Scientist: The target is a type II toxin-antitoxin system HicA family toxin from Bacillota, with this sequence: MSKIEKLIAKIENYKSGNKIEFSDLEKYLKYSGFKKKKQNGTSHVIFTHDLLDRPFPIPKHGNSVKEVYVKKAVELVEEINYRKEER

The starting antibody Fv is: VH: QVQLQESGPGLVKPSQTLSLTCSFSGFSLSEENEVVGWIRQPSGKGLEWLAHIKWNDKKHYNPSLKSRLTISKDTSKNQVSLKITSVTAADTAVYFCARDGFETDAFDSWGQGTLVTVSS VL: DIQMTQSTSSLSASVGDRVTITCRASQSVGLELNWYQQKPGKAVKLLIYWVVLLYSGVPSRFSGSGSGTDYTLTISSLQQEDFATYFCQQDRRAPWTFGQGTKLEIK

Colleague: Every structure and binding effect we discuss is computed, and nothing is measured.

Scientist: Numbering each chain sequentially, with H: for heavy, L: for light and no prefix for the target, what does glutamate in place of H:Asp100 do?

Colleague: Predicted binding is reduced. The aspartate, in CDR-H3, forms a salt bridge with the target's Arg54. Glutamate keeps the charge, but this variant cannot be placed reliably, so the cause is unclear. The starting design remains the template, the best so far, on which the next trial builds.

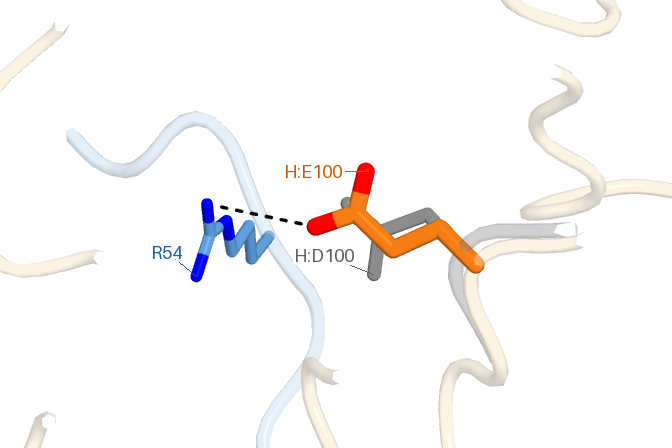
Glutamate (orange) in place of H:Asp100 (gray), with target Arg54 (blue). Throughout, dashed lines are the polar contacts of just the one model drawn; the discussion ignores those that don't recur across predictions.

Scientist: And glutamine in place of H:Lys54, in CDR-H2?

Colleague: Predicted binding is much weaker, so lysine stays. It donates a hydrogen bond to the backbone of Asp53. Its positive charge may also matter beside that acidic residue, though the modelled arrangement with glutamine is too uncertain to tell.

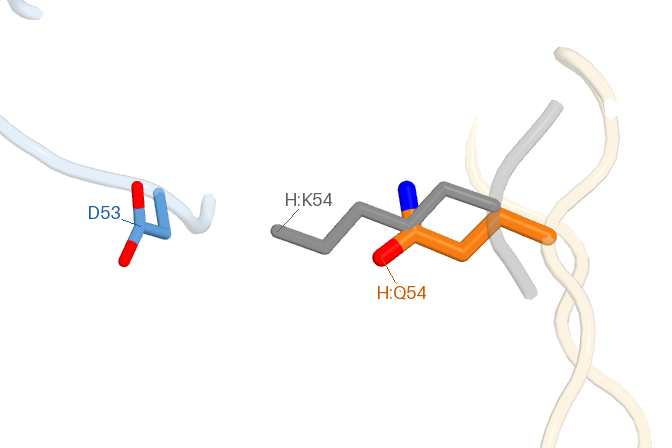
Glutamine in place of H:Lys54, with target Asp53.

Scientist: What about tyrosine in place of L:Ala94, in CDR-L3?

Colleague: That is computed to be strongly favorable, and it joins the template. Alanine has no consistent contact with the target, whereas tyrosine reaches Asp53 with a hydrogen bond. H:Lys54 also gains a salt bridge to Asp53, and H:Glu103 settles against Thr42, so the benefit may extend beyond the tyrosine's own bond.

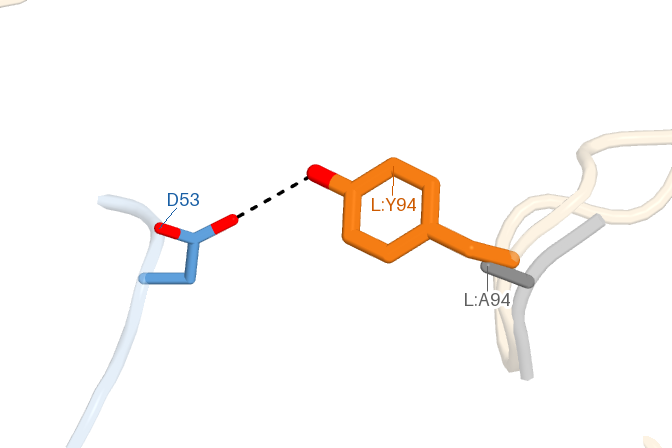
Tyrosine in place of L:Ala94, with target Asp53.

Scientist: How does aspartate in place of L:Glu32, in CDR-L1, fare?

Colleague: Predicted binding is improved, and aspartate is carried forward. Both acids form a salt bridge with Lys72 while lying near the like charge of Glu75. The shorter side chain might balance attraction and repulsion better, but the contacts alone don't explain the gain.

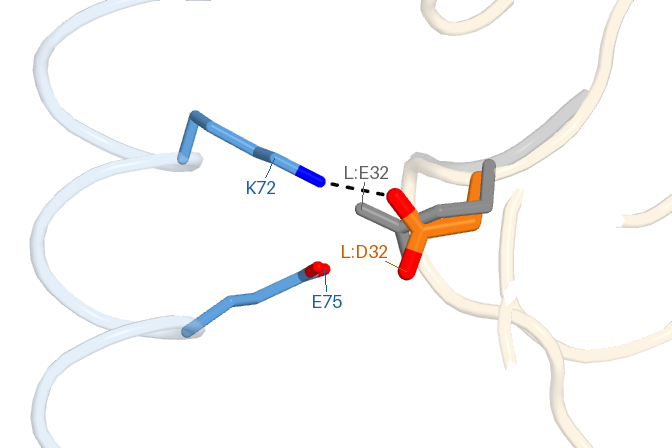
Aspartate in place of L:Glu32, with target Lys72 and Glu75.

Scientist: What happens with alanine in place of L:Asp91, in CDR-L3?

Colleague: Predicted binding is essentially unchanged, so the template stands. Aspartate lies against Arg54 and pairs with its charge, while alanine offers a backbone hydrogen bond. Arg54 also gains salt bridges to H:Asp105 and L:Asp32, and loses its bridge to H:Asp100 and its bond to the H:Asp105 backbone. These exchanges may cancel out.

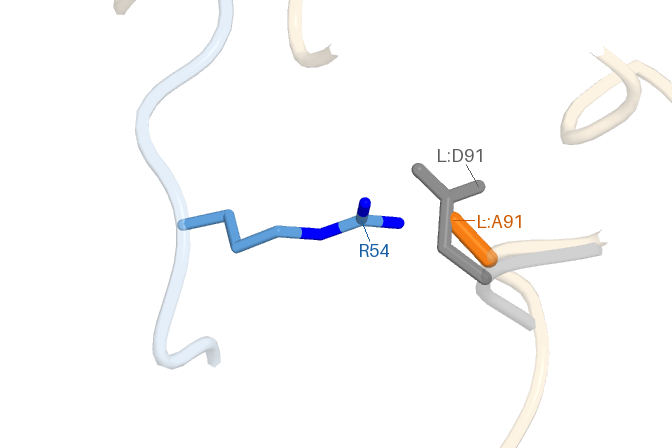
Alanine in place of L:Asp91, with target Arg54.

Scientist: And glutamate in place of H:Asp100, on the current template?

Colleague: This time predicted binding is about the same, and aspartate stays. Glutamate preserves the salt bridge to Arg54, which also gains a hydrogen bond to the L:Asp91 backbone. The template now carries L:Tyr94 and L:Asp32, so the cost of this substitution seems to depend on its surroundings.

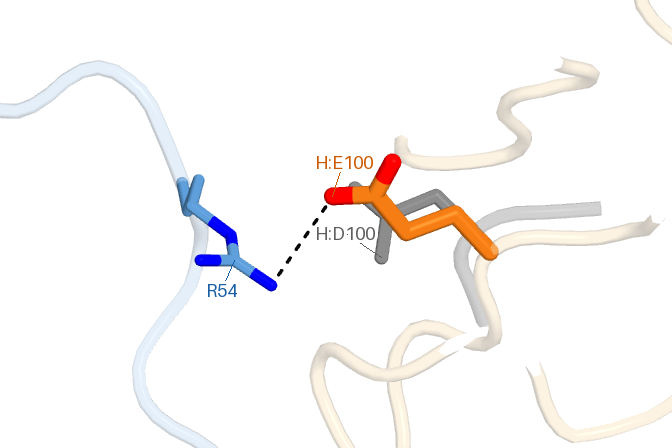
Glutamate in place of H:Asp100, with target Arg54.

Scientist: What does leucine in place of H:Asp105, in CDR-H3, do?

Colleague: Predicted binding is stronger, and leucine enters the template. Like the aspartate, it rests against Arg54 and hydrogen-bonds to it through the backbone, but it also reaches Pro55 and Pro57. Those nonpolar rings probably suit a hydrocarbon side chain better than an acid. Elsewhere, L:Trp50 gains contact with Val68, and L:Asp91 loses its packing against Arg54 but keeps the salt bridge.

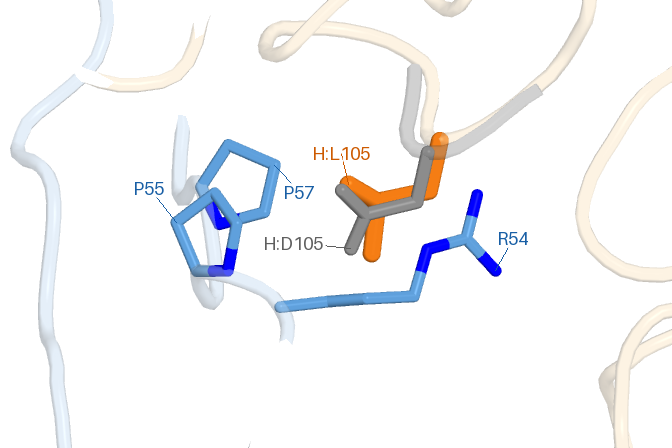
Leucine in place of H:Asp105, with target Arg54, Pro55 and Pro57.

Scientist: How about lysine in place of L:Arg92, in CDR-L3?

Colleague: It is computed to be roughly neutral, so arginine remains. Arginine forms a salt bridge with Glu75, which the shorter lysine only grazes. That suggests the bridge adds little on its own.

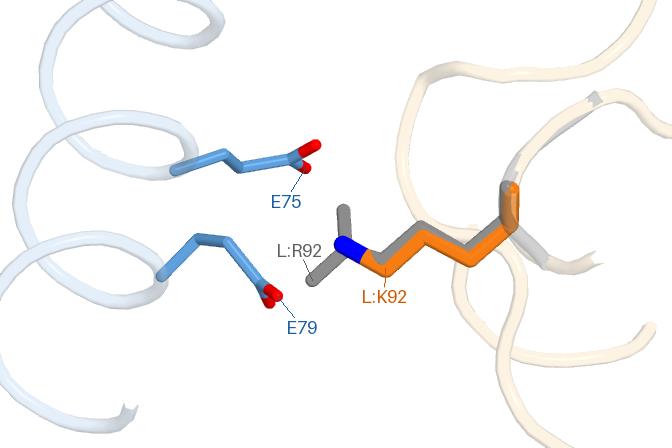
Lysine in place of L:Arg92, with target Glu75 and Glu79.

Scientist: What comes of tyrosine in place of H:Asn33, in CDR-H1?

Colleague: Predicted binding hardly moves, and the template keeps asparagine, which hydrogen-bonds to Gln39 and touches Pro55. Tyrosine gives up that bond and spreads across Ile46, Thr48 and Pro55, while neighboring H:Glu32 loses its packing and salt bridge with Lys37. The broader surface plausibly just offsets the lost polar contacts.

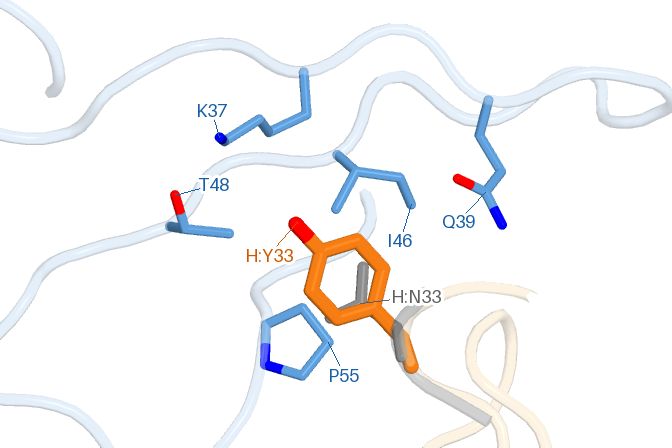
Tyrosine in place of H:Asn33, with target Lys37, Gln39, Ile46, Thr48 and Pro55.

Scientist: And histidine in place of L:Arg92?

Colleague: This trial leaves predicted binding about level, and the template as it is. The salt bridge to Glu75 disappears, and histidine finds no lasting contact of its own. As with lysine, the bridge appears dispensable.

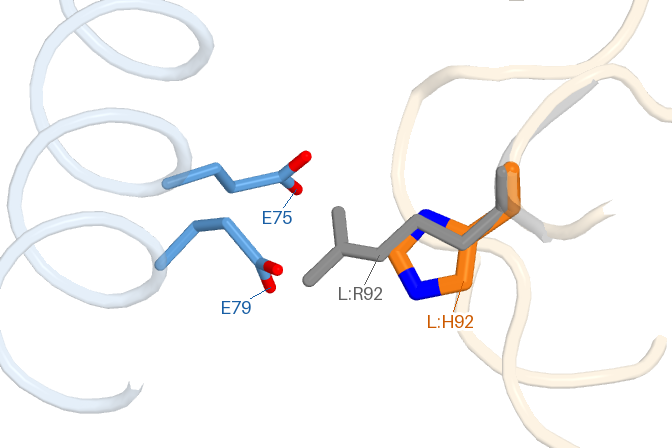
Histidine in place of L:Arg92, with target Glu75 and Glu79.

Scientist: What about tryptophan in place of L:Asp91?

Colleague: Predicted binding is effectively unchanged, so it isn't adopted. The large ring trades the Arg54 salt bridge for packing against Arg54 and Lys72, and L:Tyr94 now leans on Asp53. Possibly offsetting this, H:Leu105 loses its backbone bond to Arg54, and L:Arg92 sits near the like charge of Lys72.

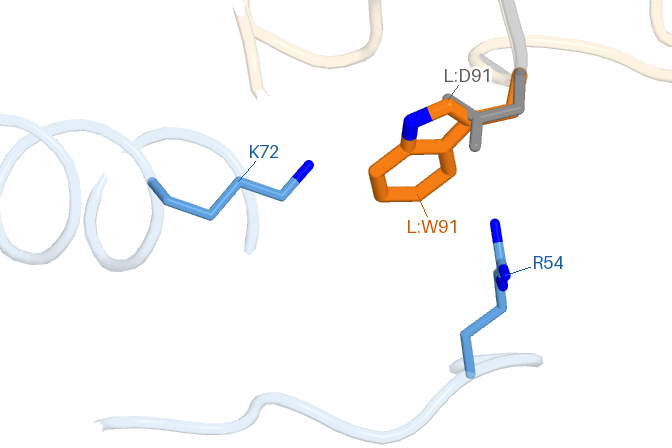
Tryptophan in place of L:Asp91, with target Arg54 and Lys72.

Scientist: How does isoleucine in place of L:Leu53, in CDR-L2, compare?

Colleague: The substitution is computed to be about neutral, and leucine stays. Both isomers nestle against Val68 and Tyr69 on a target helix, which seems to accept either branching pattern. H:Glu32 loses its packing against Lys37 at no evident cost.

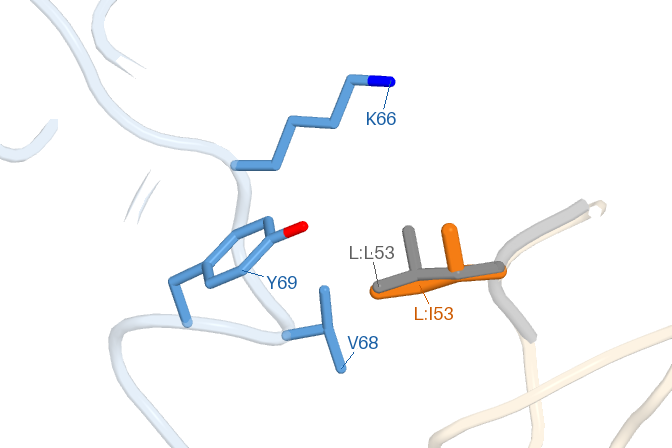
Isoleucine in place of L:Leu53, with target Lys66, Val68 and Tyr69.

Scientist: What does glutamine in place of L:Asp91 do?

Colleague: Predicted binding stays much the same, as does the template. The neutral amide lies against Arg54 without aspartate's salt bridge. Packing is gained between L:Arg92 and Glu75 and lost between H:Glu32 and Lys37. A charge at L:91 looks optional.

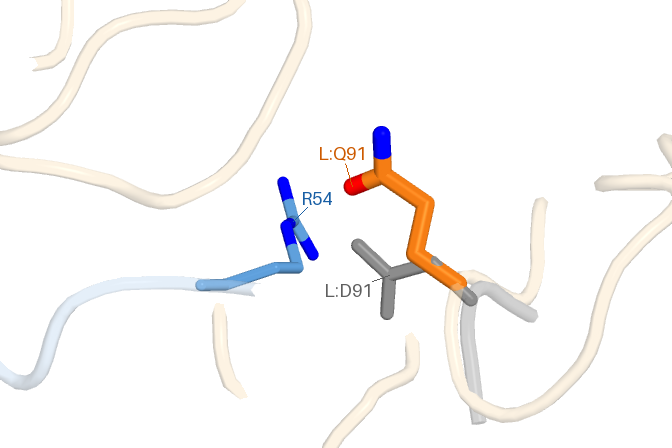
Glutamine in place of L:Asp91, with target Arg54.

Scientist: And isoleucine in place of L:Asp91?

Colleague: There is no appreciable change in predicted binding, so aspartate is retained. Isoleucine loses the salt bridge and merely brushes Arg54, with no new contacts to compensate. Together with the other substitutions here, that suggests this bridge contributes little overall.

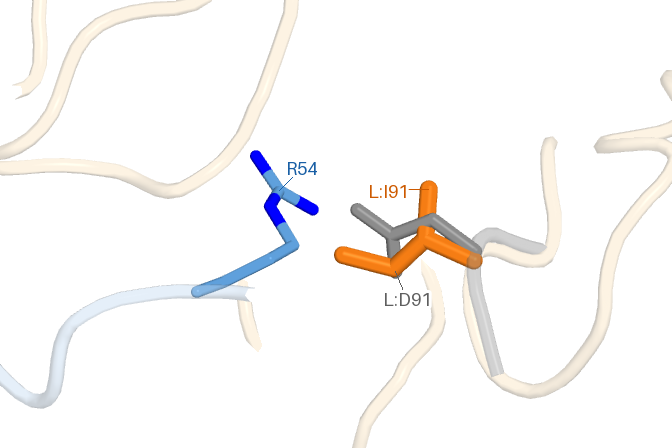
Isoleucine in place of L:Asp91, with target Arg54.

Scientist: What happens with proline in place of L:Asp32?

Colleague: It is computed to be strongly unfavorable, and aspartate stays. Proline scarcely reaches Lys72 or Glu75, so the Lys72 salt bridge goes, along with the repulsion from Glu75. The hydrogen bond from H:Glu103 to Thr42 and the bridge from L:Arg92 to Glu75 also vanish. Proline restricts the backbone as well as removing the charge, and either could be responsible.

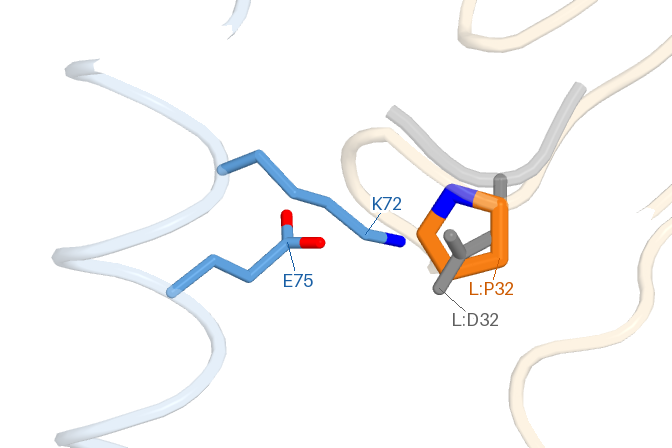
Proline in place of L:Asp32, with target Lys72 and Glu75.

Scientist: Which design is best overall?

Colleague: The one with tyrosine in place of L:Ala94, aspartate in place of L:Glu32 and leucine in place of H:Asp105. Its predicted binding is much stronger than the starting design's, and its interface is modelled with confidence.

Its sequence is: VH: QVQLQESGPGLVKPSQTLSLTCSFSGFSLSEENEVVGWIRQPSGKGLEWLAHIKWNDKKHYNPSLKSRLTISKDTSKNQVSLKITSVTAADTAVYFCARDGFETLAFDSWGQGTLVTVSS VL: DIQMTQSTSSLSASVGDRVTITCRASQSVGLDLNWYQQKPGKAVKLLIYWVVLLYSGVPSRFSGSGSGTDYTLTISSLQQEDFATYFCQQDRRYPWTFGQGTKLEIK

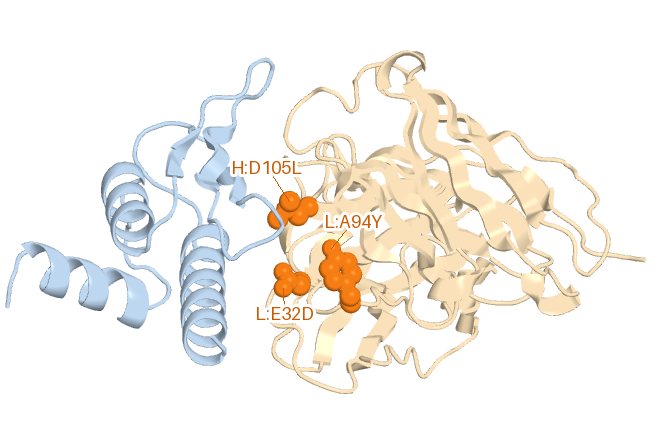
The whole final complex, with the target pale blue, the binder pale orange and side chains that differ from the start as orange spheres.

Scientist: So what does this target want from a binder?

Colleague: The predictions favor close engagement of the stretch from Asp53 to Pro57: a positive lysine at H:54 and a hydrogen-bonding tyrosine at L:94 for Asp53, an acid at H:100 for Arg54, and a nonpolar leucine at H:105 against the prolines. On the helix, they favor a short acid at L:32 facing Lys72. Nearby, L:Leu31, L:Trp50, L:Val52 and L:Leu53 cover the surface around Val68, though of these only L:Leu53 is varied.

L:91 and L:92 tolerate every replacement tried without predicted gain, as do H:33 and L:53 with their single alternatives. The things to avoid are proline at L:32 and glutamine at H:54, while at H:100 aspartate is a safer choice than glutamate.